Q: What chemical problem does this site on E2 family protein E pose for a nanobody?

A: Much of it is loop, with small nonpolar side chains and exposed backbone lying beside charged groups. A binder has to cover the greasy parts without stripping water from charges that it leaves unpaired. All structures and outcomes here are computed, so the verdicts reflect predicted interface scores and not measured affinity.

Q: The target is: MEYLNAKAPGHQVTTEGGVICVLVPSYPLPKGFDREDCDLLVRLAPGYPDVPPDMWWFDPPVRRIDGVVIPATESREGHLGRQWQRWSRHFTAGQWRSGIDSLQSYFALIRNELLKAAPGAS
The starting nanobody is: QLQLVESGGGLVQAGGSLRLSCTASGSYHSMGWFRQGPGKEREFVAVIFDDSGNAYYVDSVKGRFTISRDNAKNTLYLQMNSLKSEDTAVYYCAAEDKYDNDRLYWGKGTRVTVSS

Folding the sequences together gives this model.
Amino acid sequence: MEYLNAKAPGHQVTTEGGVICVLVPSYPLPKGFDREDCDLLVRLAPGYPDVPPDMWWFDPPVRRIDGVVIPATESREGHLGRQWQRWSRHFTAGQWRSGIDSLQSYFALIRNELLKAAPGAS
Amino acid sequence: QLQLVESGGGLVQAGGSLRLSCTASGSYHSMGWFRQGPGKEREFVAVIFDDSGNAYYVDSVKGRFTISRDNAKNTLYLQMNSLKSEDTAVYYCAAEDKYDNDRLYWGKGTRVTVSS
């Protein structure tokens, strides 16, 4: 939790139903999207941190400012009484290392994926 | 409401093998196994994610246990090889319901006893 307190001081943690939901309000987006910020939801599966987080969710939906469709973001899901845009991204074999990787490394992955999805990425 | 039906527990000699099954009544985001040994807290064993098919294990069972699924039967399997007395526990199937996303559902458990 120290990482979240330092990097996302407005974060919220909800443990209803046995799944840990980490809500980061007004998560800042890089340039090139139709918004400056967006609420970000990360969900921790049972067995975290031996089990990595999987996928993440935005509300409102995040879109590129140039209108090009971002792959694997078409799904909408209900969480915490809200409707969210799902970003379906998954680890490959060996990418998540228990005892090394953490929420900090997962948020860094999310940031990198946003930078890759922005217009003009190379 | 997601329902989980387990089977396959029993008595087995150390070094032996056993396969557990769990059938789910509906869709899930993740589905896996936990266990509770005598005098111990319930611990994570293995999980598979529906969307990716990725599987993860606690270190103590890596190389010995394999989680798999039959999507046509909506059934999860846990193949347990090279069993040790330390694997003696009640094994619980657990699933994160896809349509009731903030709720985790549990089976009733199936007992595995590994004799030395």
Numbering each chain sequentially, with no antibody scheme, how do they meet?

A: The binder's Phe34, Phe44, Val47, Phe49 and Tyr56 gather around the target loop bearing Pro46 and Val51. Binder Glu96 pairs with target Arg43.

Q: What does S30Y, in the binder's first loop, do?

A: It is superior to the start by the score, and is kept. Ser30 has no stable contact, whereas tyrosine rests on target Ala45 and Pro46. Covering that nonpolar surface probably outweighs the hydrogen bonds that binder Asn101 and Asp102 lose to the target backbone.

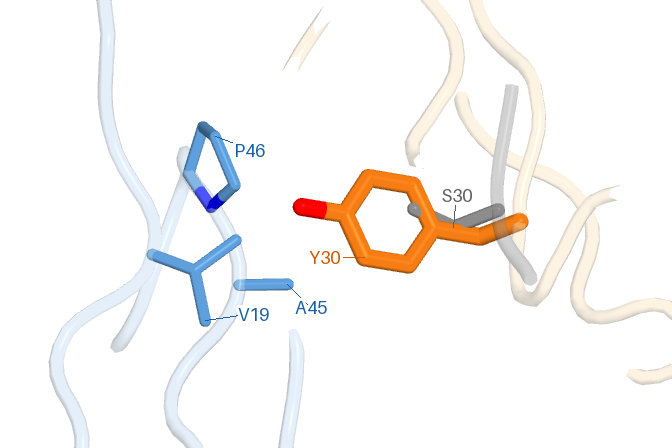
S30Y near target Val19, Ala45 and Pro46, with the old side chain gray, the new one orange and target residues blue. Each close-up shows one of several predicted models, with close polar atoms joined by dashes; the description keeps to bonds found in a majority of the models.

Q: With Tyr30 in place, how does L104N fare in the third loop?

A: By the score it is far inferior. Leu104 lies against target Pro46, and with asparagine no reliable binding arrangement emerges. The two are similar in size, so the likely trouble is a polar amide facing proline's hydrocarbon ring.

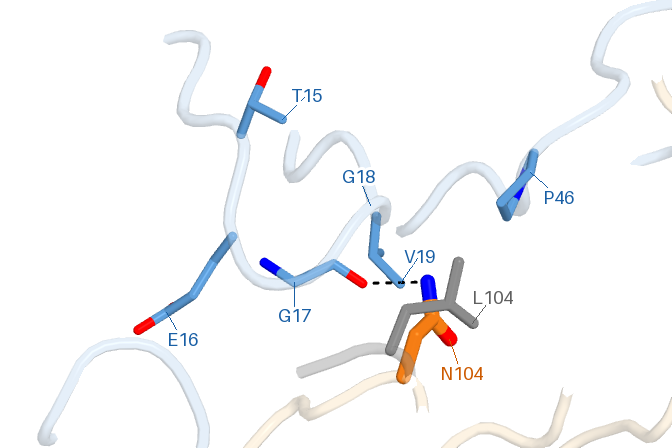
L104N beside target Gly17, Val19 and Pro46.

Q: And Y30F/D51N?

A: That pair is inferior to the best design so far. Phe30 retains the ring's contacts and adds target Val19. In the second loop, Asp51 has a salt bridge to target Arg86, a hydrogen bond to His90 and contact with Met55; neutral Asn51 merely touches His90. Losing the charge is a plausible cause, but neither edit is isolated.

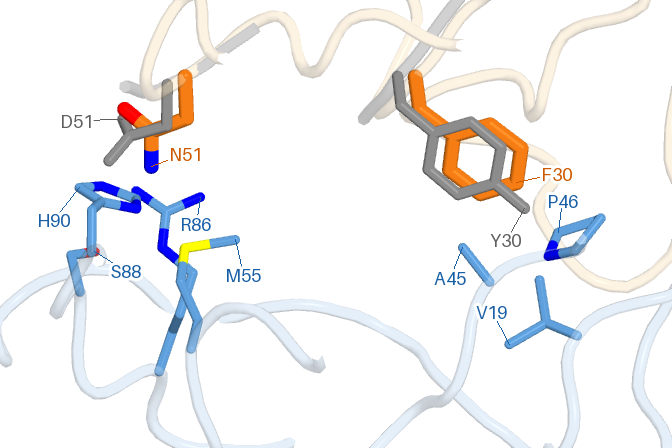
Y30F/D51N with target Ala45, Pro46, Arg86 and His90.

Q: What about L104R?

A: It is far inferior by the score, and the binder cannot be confidently placed. Arginine presumably brings a charge that needs water to the spot where leucine covers target Pro46.

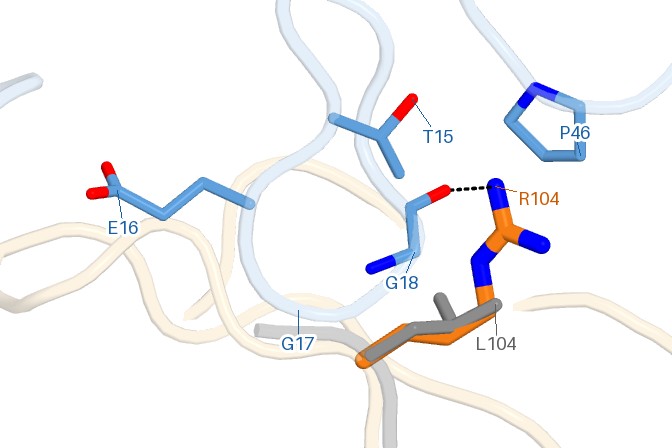
L104R near target Glu16, Gly17 and Pro46.

Q: How does D51T/R103S compare?

A: The score puts it far below the best design so far, with no dependable structure. Threonine cannot reproduce Asp51's salt bridge to target Arg86, while binder Arg103 has no regular partner to lose. That casts suspicion on position 51 without proving it.

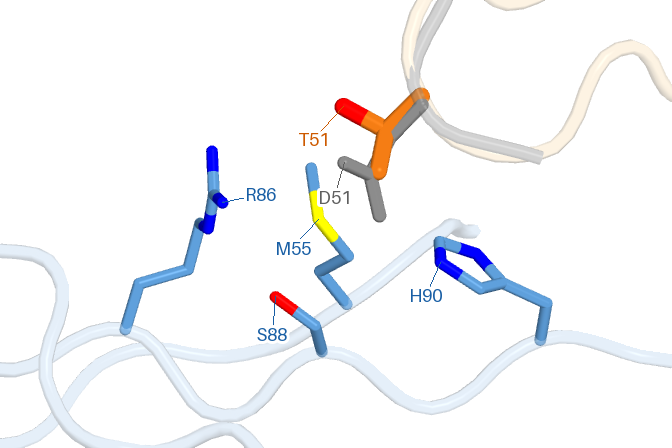
D51T among target Met55, Arg86 and His90.

Q: What happens with two glycines, D50G/D102G?

A: The result is about level, and the edits are not kept. Position 50 stays out of steady contact either way. Asp102's salt bridge to target Arg43 and hydrogen bond to His79 give way to a backbone hydrogen bond with Arg43. Contacts also change elsewhere, with binder His29 reaching target Met55, so gains may offset losses.

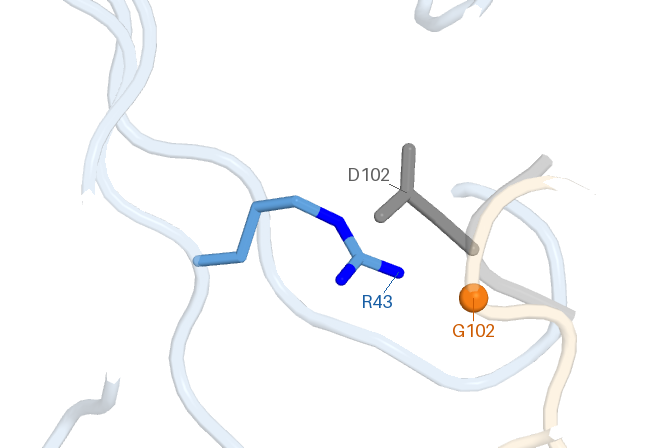
D102G by target Arg43, with the old binder laid onto the new pose.

Q: And V47E, just before the second loop?

A: Far inferior by the score. Binder Val47 meets target Val51, and glutamate yields no trustworthy complex. Burying a carboxylate against a valine would cost hydration and offer no countercharge.

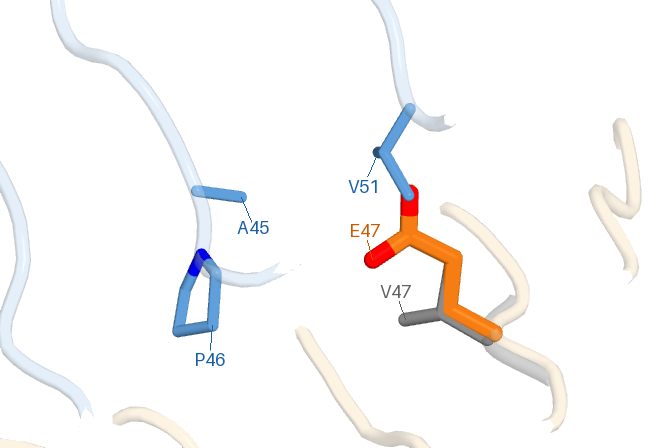
V47E laid onto the earlier design's pose, near target Ala45, Pro46 and Val51.

Q: What does E96A do to the third loop?

A: This variant is far inferior, and its placement is uncertain. Glu96 touches target Val19 and forms a salt bridge with Arg43. Alanine has neither the reach nor the charge, which probably explains the drop.

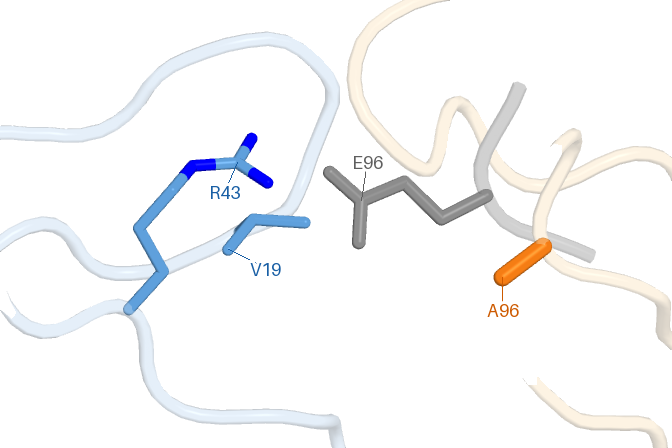
E96A with target Val19 and Arg43.

Q: How about N54H in the second loop?

A: By the score, it too is far inferior. Asn54 hydrogen-bonds to the backbone of target Phe91. Histidine's rigid ring may fit poorly there, though no reliable structure is available to show it.

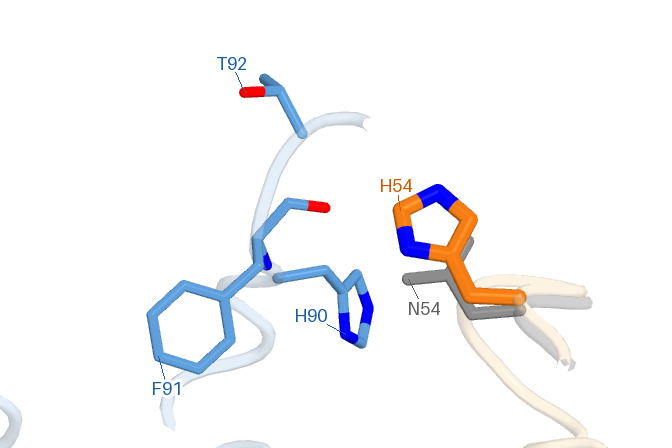
N54H beside target His90, Phe91 and Thr92.

Q: And nearby, Y56D?

A: It is far inferior to the best design so far, with no settled arrangement. Tyr56 covers target Val51 and Pro52. A short acid would uncover them and might also repel target Asp50.

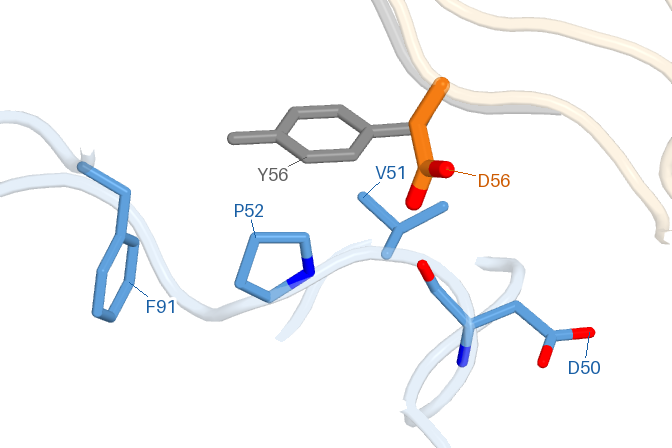
Y56D laid onto the earlier design's pose, near target Asp50, Val51 and Pro52.

Q: What comes of F49A/R103H?

A: A far inferior score, and a complex too uncertain to interpret. Phe49 lies across target Val51 and Asp54, while Arg103 lacks a steady contact. Removing the aromatic ring is the likelier cause, although both edits could contribute.

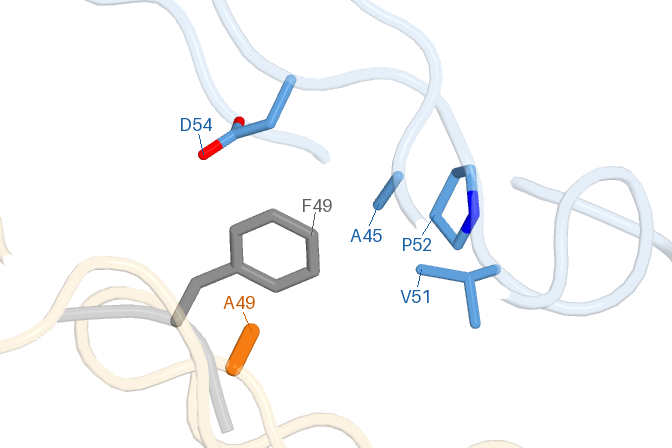
F49A with target Val51, Pro52 and Asp54.

Q: Back in the first loop, what about H29S?

A: It is far inferior by the score, without a credible docking. His29 only grazes target Arg43, Met55, Glu77, His79 and Arg86, so its contacts do not explain so large a fall. It may help shape its own loop.

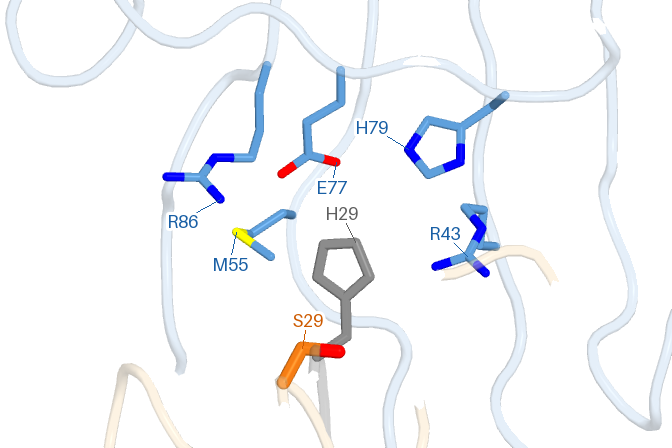
H29S near target Arg43, Met55, Glu77 and Arg86.

Q: How does D102R/L104I fare?

A: It is superior by the score and becomes the best design so far. The binder shifts on the target. Where Asp102 pairs with target Arg43, Arg102 pairs with Glu77 and makes a backbone hydrogen bond with Arg43, despite the nearby positive charges of Arg43 and Arg86. Ile104 keeps leucine's contact with target Pro46 and adds Gly18, Val19 and a backbone-to-backbone hydrogen bond with Gly17. Binder His29 also engages target Asp54 and Met55. The credit cannot be divided between the edits.

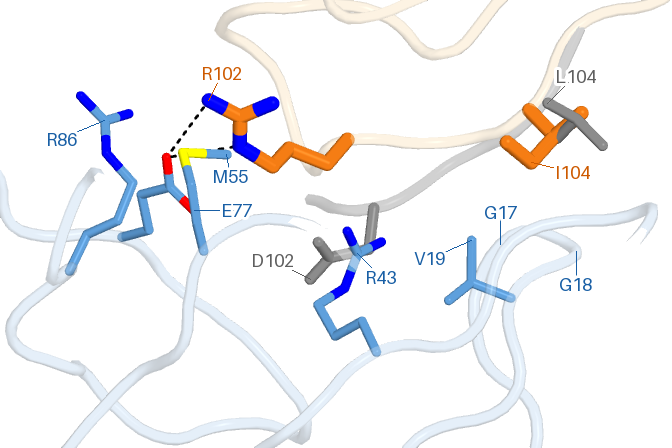
D102R/L104I with target Gly17, Arg43, Pro46 and Glu77, the old binder laid onto the new pose.

Q: On that background, what does N54L do?

A: The variant is superior by the score, so leucine is carried forward. It trades asparagine's hydrogen bond to the target's Phe91 backbone for packing against Thr92 and Ala93, and binder Asp51 loses its hydrogen bond to target His90 but also its closeness to the like-charged Asp54. The methyl groups of Thr92 and Ala93 may suit a flexible aliphatic partner better than an amide or histidine's polar ring.

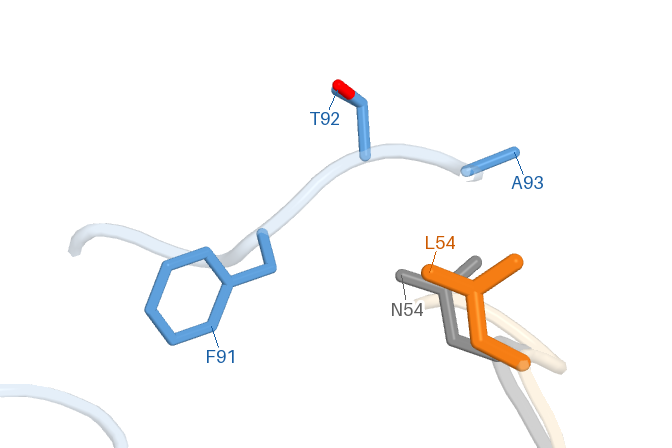
N54L beside target Phe91, Thr92 and Ala93.

Q: And R103S/I104E?

A: Far inferior to the best design so far, with no convincing placement. Arg103 now touches target Gly17, and Ile104 sits against Gly18, Val19 and Pro46. A charge on that nonpolar patch is the probable fault, echoing asparagine and arginine at 104.

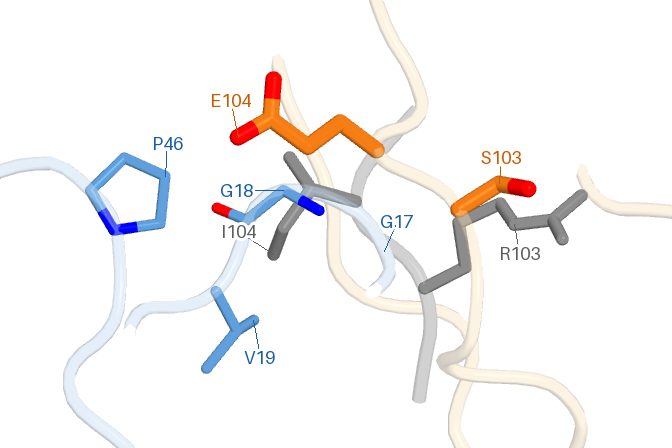
R103S/I104E laid onto the earlier design's pose, near target Gly17, Val19 and Pro46.

Q: What does R103S do alone?

A: The score is essentially unchanged, and Arg103 stays. Serine touches target Gly17 just as arginine does. This points to I104E as the damaging half of the previous pair and, less directly because the background differs, to D51T earlier.

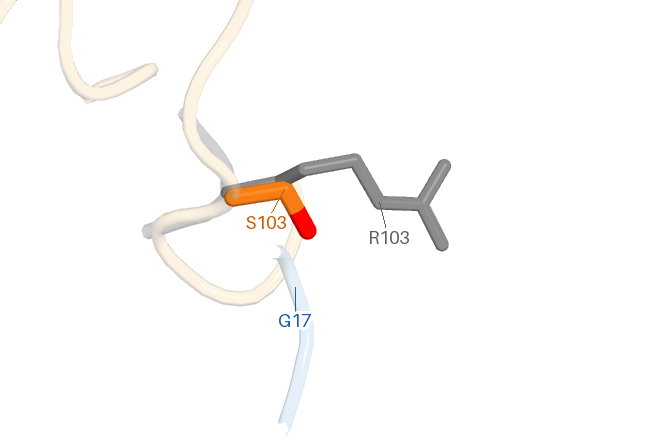
R103S next to target Gly17.

Q: What about E96L?

A: It is inferior by the score. Leucine gives up the salt bridge with target Arg43 and only brushes Val19 and Ala45. Binder Tyr30 and Asn101 gain hydrogen bonds, apparently too little compensation. Together with E96A, this suggests that bulk cannot stand in for the charge.

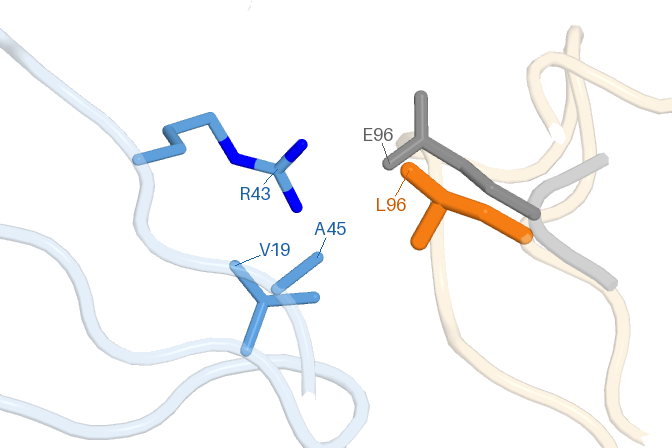
E96L among target Val19, Arg43 and Ala45.

Q: And R103L?

A: Leucine there is inferior by the score. Both side chains touch target Gly17, so the contacts offer no explanation.

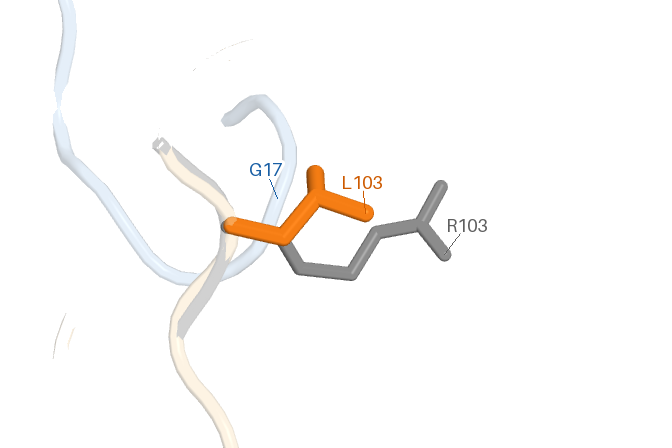
R103L next to target Gly17.

Q: How does F49Y compare?

A: It roughly ties with the best design so far and is not adopted. Tyrosine preserves the packing against target Val51, Pro52 and Asp54 and adds a hydrogen bond to Pro52's backbone. That bond may only repay the cost of taking the hydroxyl out of water.

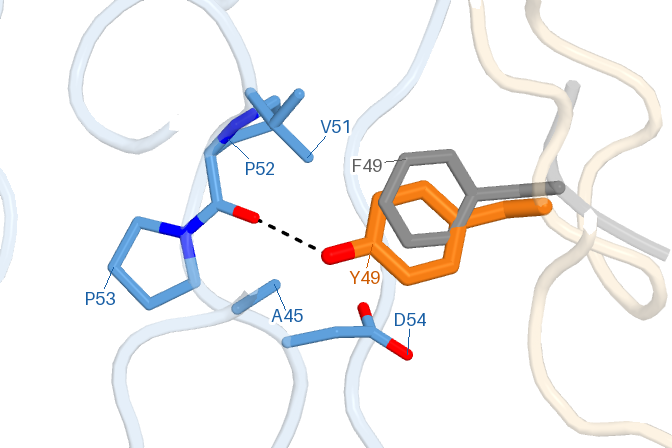
F49Y with target Val51, Pro52 and Asp54.

Q: Which design is best overall?

A: The one carrying S30Y/N54L/D102R/L104I, which is far superior to the start by the score and has a confidently predicted interface: QLQLVESGGGLVQAGGSLRLSCTASGSYHYMGWFRQGPGKEREFVAVIFDDSGLAYYVDSVKGRFTISRDNAKNTLYLQMNSLKSEDTAVYYCAAEDKYDNRRIYWGKGTRVTVSS

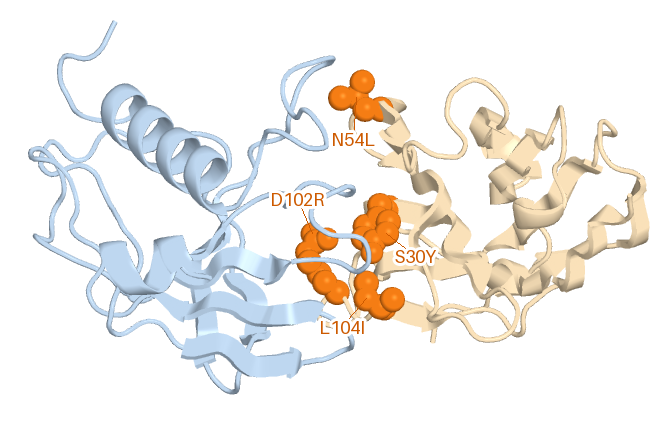
The whole final complex, target pale blue and binder pale orange, with side chains that differ from the start as orange spheres.

Q: So what does this target want from a binder?

A: The predictions favor a nonpolar cover over the target's loop from Ala45 to Pro52: aromatic rings at binder positions 30, 49 and 56, valine at 47 and an aliphatic residue such as isoleucine at 104. Binder Phe34, Phe44 and Trp106 join that cover, though no variant tests them. Leucine at 54 extends the packing to target Thr92 and Ala93.

Around this core, they favor an acid at 96 for target Arg43, histidine at 29 and probably aspartate at 51. Position 102 is more permissive, with arginine facing target Glu77 favored in company with Ile104. They disfavor polar or charged side chains at 104, acids at 47 or 56, histidine at 54, leucine at 103 and, most likely, losing the ring at 49.